# Designing a helical minibinder against bacterial ferritin

How can a small protein grip a surface where charged, polar and greasy groups sit side by side? Covering nonpolar atoms is generally favorable, but taking a polar group out of water costs energy unless it finds a new partner. This site on bacterial ferritin, an iron-storage protein, mixes all three chemistries across helices and loops.

Target sequence: MPVKSILSRADKQIIQEAVQQELYASHLYKQVANFMQRAGYFGAQAFFSGEAKDELDHYEKHVQFMNDMGDVAEVPALPAITERPEGLEAAVQLGFDTEMALGKKYERWYRAATSEVTRQHLLQFLEIQRKSIGEYGDWLARIERAAGDECGLLIIDKEMGAN

Starting binder, 74 residues: MSEADEQYREELEVAGVTLDRYIASDNASEFQLNGLEGAFQALRDRIEDPETRRKAERRLAQLRAYRARRAARR

Backbone model:
């Protein structure tokens, strides 16, 4: 007999939302990577492909947490990706905005959690989000130094692919 | 016992069941074990009832001993 779920309804709803948002972020970064390839930013393509894999790993951690609590994560329907970033700055800005929005969601979810096991699971993602926001902020600062110069942007692109 | 302590007692029971399952399966990731250790630490620090707090301390020690044994095997 499977173990009965020990998640509260509130905590299950929180984790189910996190599952959806992480899976969506993974798909979003796959699209960003494809647009970077088309734009000739091969380093950014590799970078965003890596980001997509990282967000998929985050999704899987939430699924495993559901399993651990004797519950099940449902794979949600996802909205179509409508973003079409046309250059390096637009792509990195989109990544920054995405990570900021996700970080704010994790803050809300952490505060709303009803058990310490759930809170500590979510707390690990708060740290991940802080680091990610900082990383995107650093890349935006690098891009600002290039001031639209294509040679500068290609240098930054190469740096992104090397990390 | 405060109303907060009653809630923390229930959370401690949930965390304890989770630990029992992790030990039995012996396949929890470090990410999972970190989260559970954090939960026991937070509960130990917040529970005012001495008997219940000692239970949280014993669970935390149990988890840490398990992690040490697992690390020695790997």
């Amino acid at each position: 007999m499977p173990v009965k779920s020990i998640l509260s309804r509130a905590d299950k709803q929180i984790i189910q939302e996190a599952v959806q948002q992480e899976l969506y972020a993974s798909h979003l970064y796959k699209q960003v990577a494809n647009f970077m390839q088309r734009a000739g930013y091969f380093g950014a393509q590799a970078f965003f492909s890596g980001e997509a894999k990282d967000e998929l790993d985050h999704y899987e951690k939430h699924v495993q947490f559901m399993n651990d609590m004797g519950d099940v994560a449902e794979v949600p329907a996802l909205p179509a990706i409508t973003e079409r970033p046309e250059g390096l700055e637009a792509a990195v800005q989109l990544g920054f905005d995405t990570e900021m929005a996700l970080g704010k969601k994790y803050e809300r979810w952490y505060r709303a959690a009803t058990s310490e096991v759930t809170r500590q699971h979510l707390l690990q993602f708060l740290e991940i989000q802080r680091k990610s926001i900082g990383e995107y902020g650093d890349w935006l600062a690098r891009i600002e130094r290039a001031a639209g110069d294509e040679c500068g942007l290609l240098i930054i692109d190469k740096e992104m692919g090397a990390n | 016992m405060s109303e907060a302590d009653e809630q923390y007692r229930e959370e401690l029971e949930v965390a304890g069941v989770t630990l029992d399952r992790y030990i039995a399966s012996d396949n929890a990731s470090e990410f999972q074990l970190n989260g559970l250790e954090g939960a026991f630490q937070a509960l130990r620090d917040r529970i005012e009832d001495p008997e219940t707090r000692r239970k949280a301390e014993r669970r935390l020690a149990q988890l840490r001993a398990y992690r040490a044994r697992r690390a020695a095997r790997r």

Every structure and outcome here comes from computation, not experiment. Each round edits the template, meaning the best design so far, and is judged against it. The binder meets the target with its first two helices.

## Round 1

The binder's Glu11 changes to Asp and Ala39 to Gln. On the target, Glu11 touches Ser115, hydrogen-bonds to the Glu116 backbone and pairs with Arg119; Ala39 rests against Glu116, Val117 and Gln120.

The pair is predicted to be strongly deleterious, and no reliable complex emerges. Asp may fall short, or Gln may crowd a snug spot.

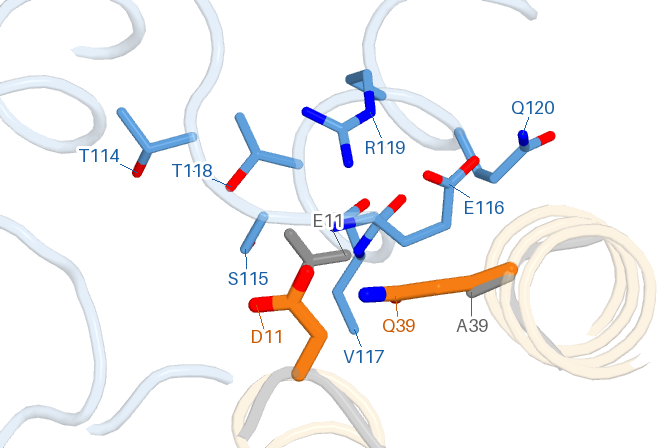
Glu11 to Asp and Ala39 to Gln, overlaid on the template's pose near target Ser115 to Gln120, with old side chains gray, new ones orange and target residues blue. Dashes in these pictures mark polar contacts in a single prediction; some don't hold up in repeat predictions, and the text doesn't count them.

## Round 2

Arg21 becomes Asp and Arg46 becomes Lys. Arg21 hydrogen-bonds to the target backbone at Asn67 and Asp68, while Arg46 forms a salt bridge with target Glu116, close to Arg119.

These edits are predicted to be beneficial and enter the template. Lys46 keeps the bridge, and Asp21 has no consistent partner. Binder Phe31 gains contact with target His121, although Glu11 loses its bridge to Arg119. The binder may settle differently, but neither edit can take sole credit.

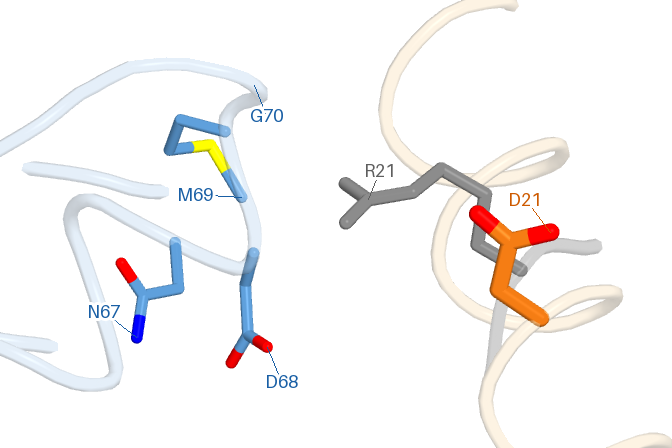
Arg21 to Asp beside target Asn67, Asp68 and Met69.

## Round 3

Next come Phe31 to Met and Leu36 to Asp. Phe31 lies against target Lys61, His121, Gln124 and Phe125; Leu36 only grazes Val117.

A strongly deleterious effect is predicted, with no dependable placement. Met lacks the flat ring, and Asp brings charge near a nonpolar side chain; either could be responsible.

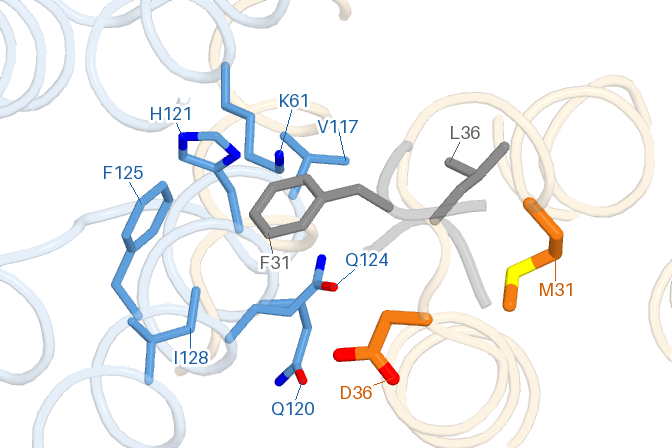
Phe31 to Met and Leu36 to Asp, overlaid on the template's pose near target Val117, His121 and Phe125.

## Round 4

The single edit is Gln7 to Val. Gln7 hydrogen-bonds to the backbone of target Thr114.

This is predicted to be strongly deleterious, leaving the docking uncertain. Val cannot make that bond and favors helices less, either of which may matter.

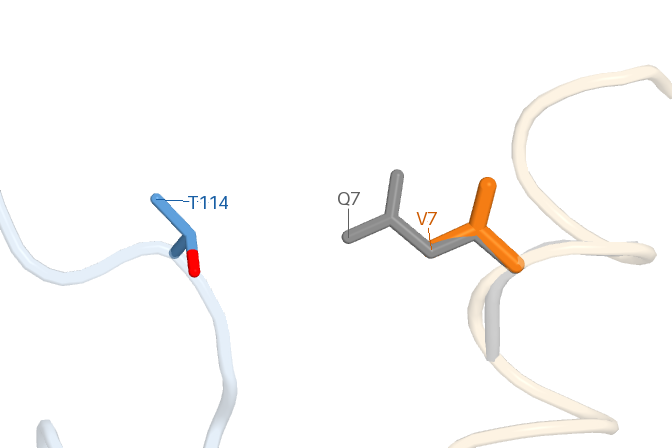
Gln7 to Val, overlaid on the template's pose beside target Thr114.

## Round 5

Glu11 goes to Lys and Phe31 to Asp. Glu11 holds the target's Ser115 and Glu116 backbone, and Phe31 covers the patch around Phe125.

The combination is predicted to be strongly deleterious and yields no convincing complex. Burying Asp against aromatic rings is probably costly, though the charge reversal at 11 may contribute.

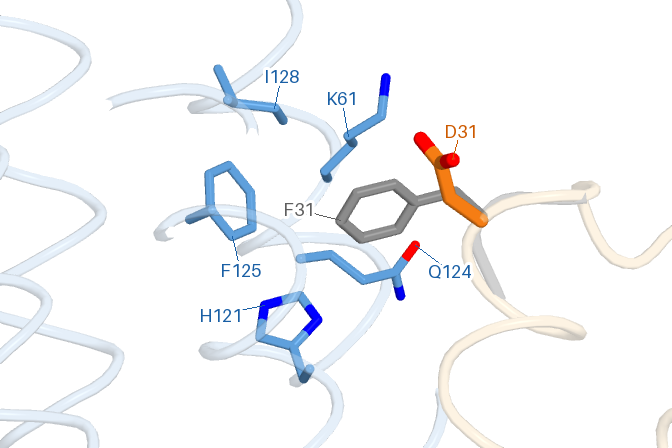
Phe31 to Asp, overlaid on the template's pose among target Lys61, His121 and Phe125.

## Round 6

Ala39 changes to Pro and Leu43 to Val. Both touch target Glu116, and Ala39 also meets Val117.

The prediction is strongly deleterious, with no trustworthy binding geometry. Pro may disrupt the second helix, and the shorter Val may leave a gap.

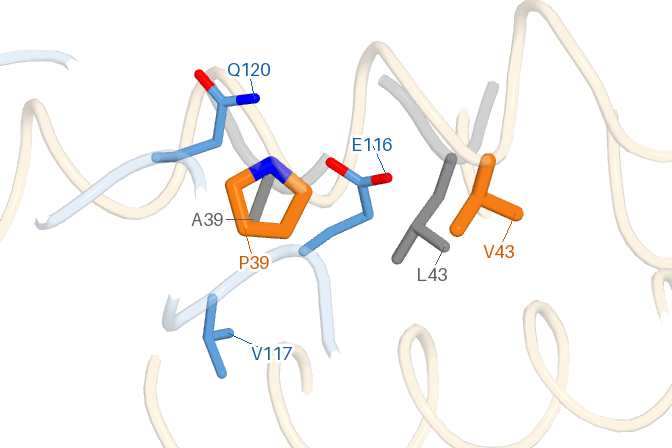
Ala39 to Pro and Leu43 to Val, overlaid on the template's pose near target Glu116 and Val117.

## Round 7

Gly35 becomes Thr. The glycine makes only glancing contact with target Gln120 and Gln124.

The edit is predicted to be beneficial and is carried forward. Thr35 nestles against Val117, Gln120 and His121 and hydrogen-bonds to Gln124, which also gains a bond from binder Asn34. Thr apparently fills a vacancy with suitably mixed chemistry: a methyl for packing and a hydroxyl for bonding.

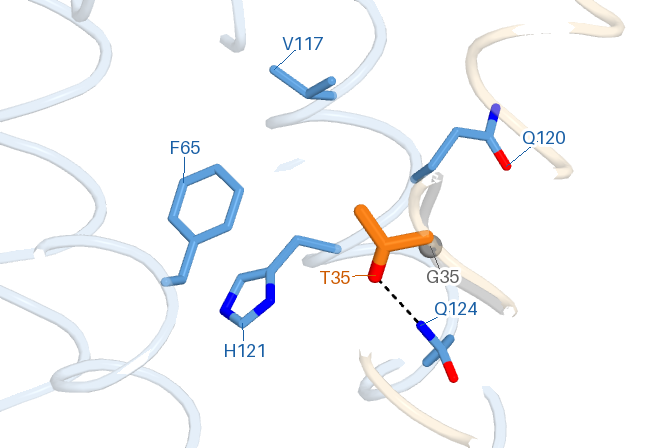
Gly35 to Thr among target Val117, Gln120, His121 and Gln124.

## Round 8

The edits are Ala39 to Arg and Ala42 to His. Both alanines sit against target Glu116, with Ala39 also on Val117.

Together they are predicted to be strongly deleterious, and the binder finds no clear position. Arg could in principle pair with Glu116, but there is probably too little room for the added bulk.

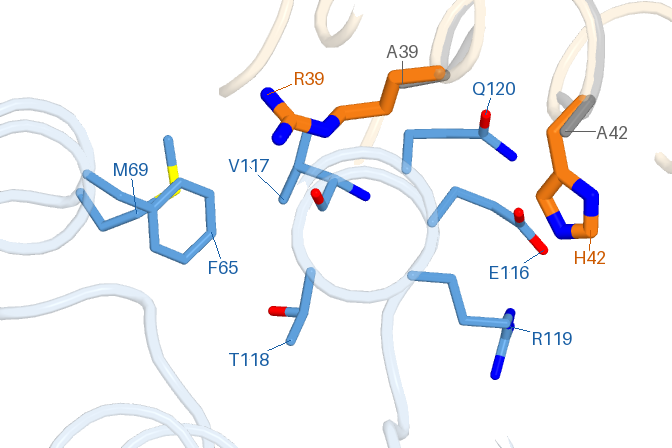
Ala39 to Arg and Ala42 to His, overlaid on the template's pose near target Glu116 and Val117.

## Round 9

Ala15 goes to Val and Gln32 to Lys. Ala15 brushes target Val117, and Gln32 hydrogen-bonds to target Asp68.

The result is predicted to be neutral, so the template stands. Val15 packs against Val117, while Lys32 touches Gln64 and forms a salt bridge with Asp68. The new contacts may merely offset the costs of desolvation and helix strain.

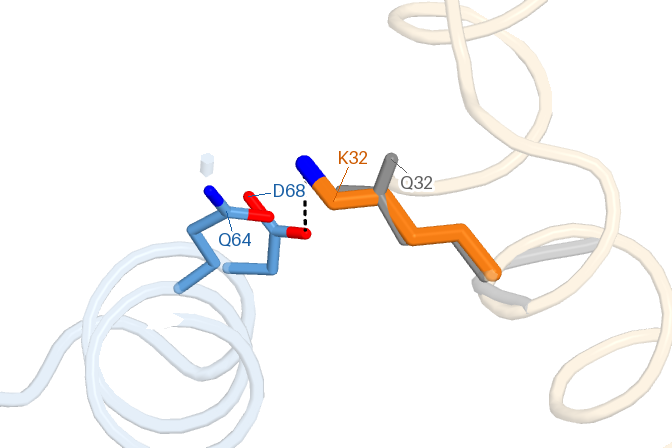
Gln32 to Lys beside target Gln64 and Asp68.

## Round 10

Phe31 alone changes to His. Its ring contacts target Lys61, His121, Gln124 and Phe125.

This edit is predicted to be deleterious. His31 keeps those neighbors and adds hydrogen bonds to His121 and Gln124, while binder Gln7 loses its bond to Thr114. The patch seems to value a nonpolar ring above extra hydrogen bonds.

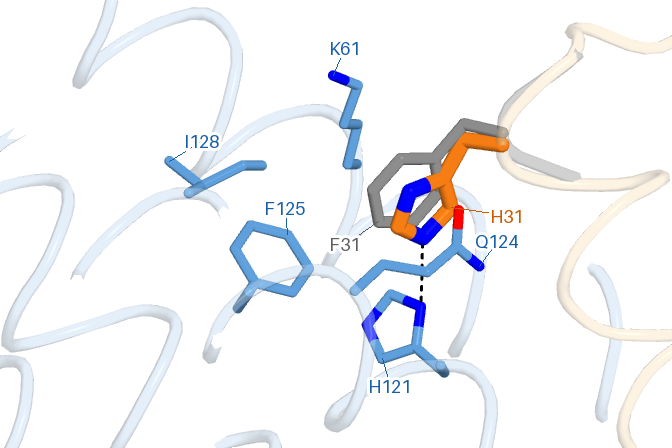
Phe31 to His among target Lys61, His121, Gln124 and Phe125.

## Round 11

Glu11 becomes Ile and Phe31 becomes Arg. Glu11 meets the target at Ser115 and Glu116, and Phe31 lies between Lys61 and Phe125.

A strongly deleterious outcome is predicted, without a credible complex. Ile has no hydrogen-bonding side chain, and Arg would put positive charge near Lys61; their effects cannot be separated.

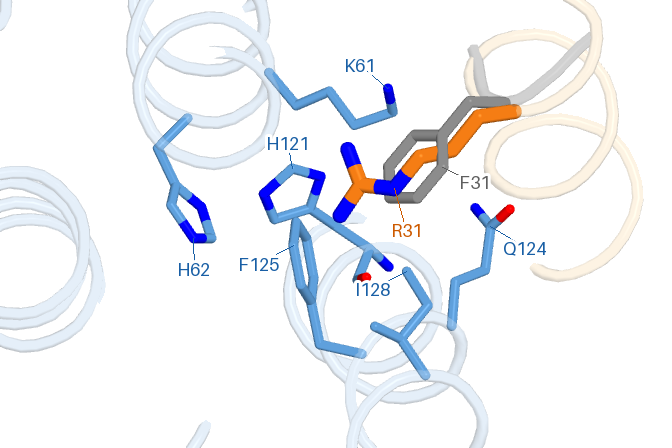
Phe31 to Arg, overlaid on the template's pose near target Lys61, His121 and Phe125.

## Round 12

Ala15 changes to Leu and Gly38 to Gln. The old residues lightly touch target Val117 and Gln120, respectively.

The pair is predicted to be strongly deleterious, and no firm placement results. Either larger side chain might collide, so light contact need not mean spare room.

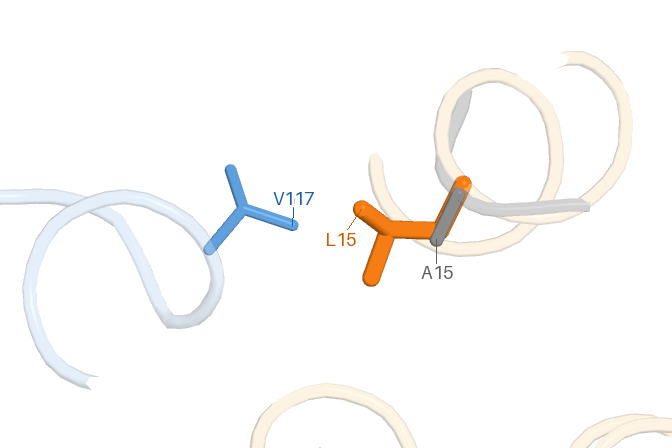
Ala15 to Leu, overlaid on the template's pose beside target Val117.

## Round 13

Val14 goes to Gln and Tyr22 to Phe. Val14 touches target Ile6, and Tyr22 both leans on and hydrogen-bonds to target Asp68.

These edits are predicted to be beneficial and join the template. Gln14 still meets Ile6, Phe22 stays against Asp68, and binder Gln32 regains a contact with Gln64. The tyrosine hydroxyl appears dispensable, but the contacts do not clearly explain the gain.

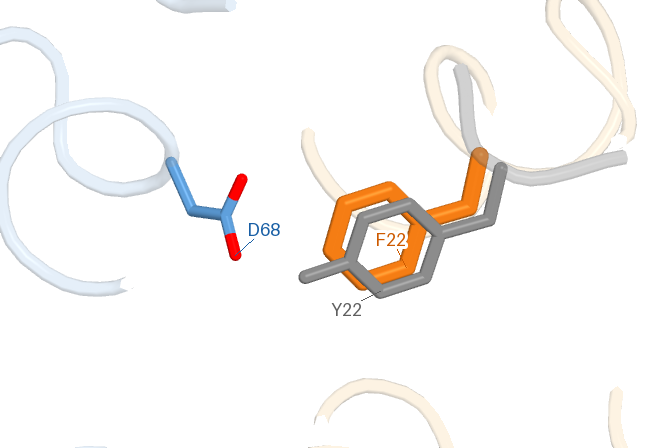
Tyr22 to Phe beside target Asp68.

## Round 14

Leu43 becomes Lys. The leucine packs against target Glu116.

Despite the complementary charge, the edit is predicted to be strongly deleterious, with no reliable docking. Leu's nonpolar shape probably matters more here, perhaps also for the binder's own fold.

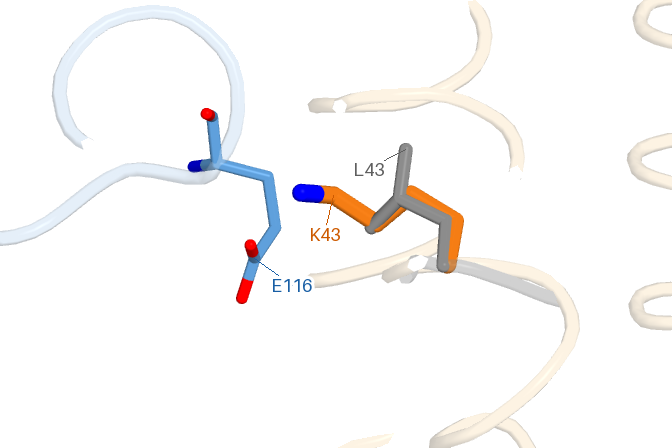
Leu43 to Lys, overlaid on the template's pose beside target Glu116.

## Round 15

Asp21 changes to Trp and Thr35 to Lys. In the current template, Asp21 hydrogen-bonds to the backbone of target Met1, and Thr35 sits among Val117, Gln120, His121 and Gln124.

The prediction is strongly deleterious, and the complex becomes uncertain. Lys is probably too long for the space Thr fills, though bulky Trp may share the blame.

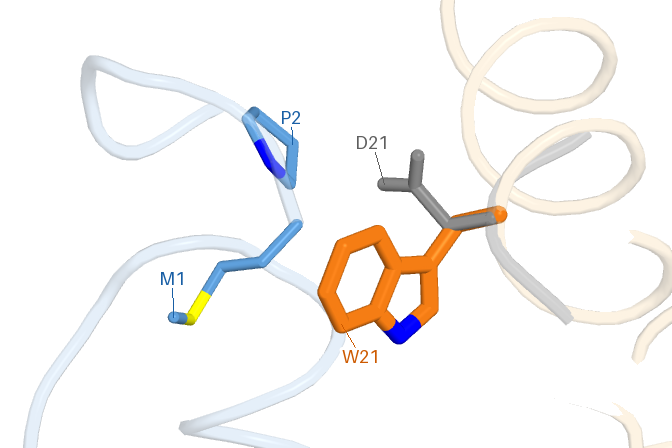
Asp21 to Trp, overlaid on the template's pose near target Met1 and Pro2.

## Round 16

Thr18 goes to Arg and Lys46 to His. Thr18 skims target Asp68 and Met69, while Lys46 forms its salt bridge with Glu116.

This pair is predicted to be strongly deleterious. The binder shifts, Arg18 finds no stable partner, His46 only grazes Glu116, and Asp21 releases Met1. Losing the bridge is a plausible cause, though it is not isolated.

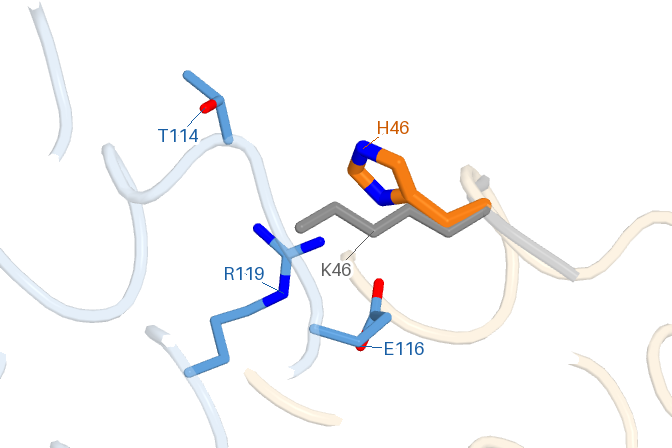
Lys46 to His near target Thr114, Glu116 and Arg119, with the old binder overlaid on the new pose.

## Round 17

Glu11 becomes Tyr and Gly38 becomes Lys. Glu11 touches target Ser115 and bonds to the Glu116 backbone; Gly38 just reaches Gln120.

The edits are predicted to be strongly deleterious, giving no dependable complex. Tyr may fit the backbone site poorly, or Lys may hold the helices apart.

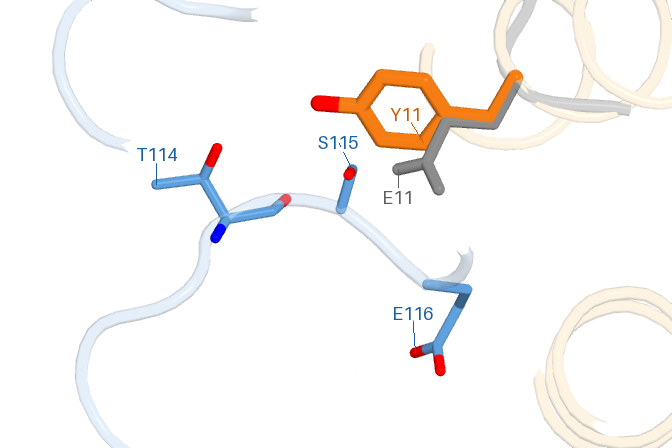
Glu11 to Tyr, overlaid on the template's pose near target Thr114, Ser115 and Glu116.

## What this target asks of a binder

The best design is the round 13 template, carrying Val14 to Gln, Arg21 to Asp, Tyr22 to Phe, Gly35 to Thr and Arg46 to Lys. Its interface is modelled with confidence, and it is predicted to bind far better than the starting design.

Final sequence: MSEADEQYREELEQAGVTLDDFIASDNASEFQLNTLEGAFQALRDKIEDPETRRKAERRLAQLRAYRARRAARR

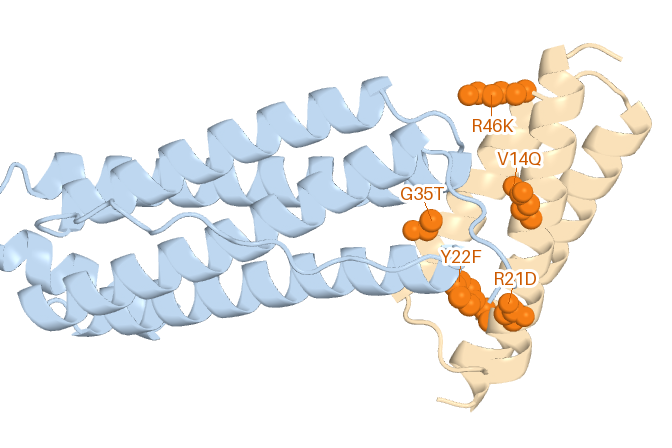
The final complex, with the target pale blue, the binder pale orange and side chains that differ from the start as orange spheres.

On the binder's second helix, the predictions favor a nonpolar ring at 31 against target His121 and Phe125, and a compact Thr at 35 bonding to Gln124. Around target Glu116, they favor Ala at 39 and 42, Leu at 43 and a long cation at 46.

On the first helix, they favor Gln7 and Glu11 as partners for the target backbone at Thr114 and Glu116, with Phe22 against Asp68. Support is firmest at binder positions 7, 31, 35 and 43, which were edited alone.

The predictions argue against polar replacements at 31, Lys at 43 and, less certainly, added bulk at 38, 39 and 42. At this site, a close fit appears to count for more than an extra hydrogen bond or salt bridge.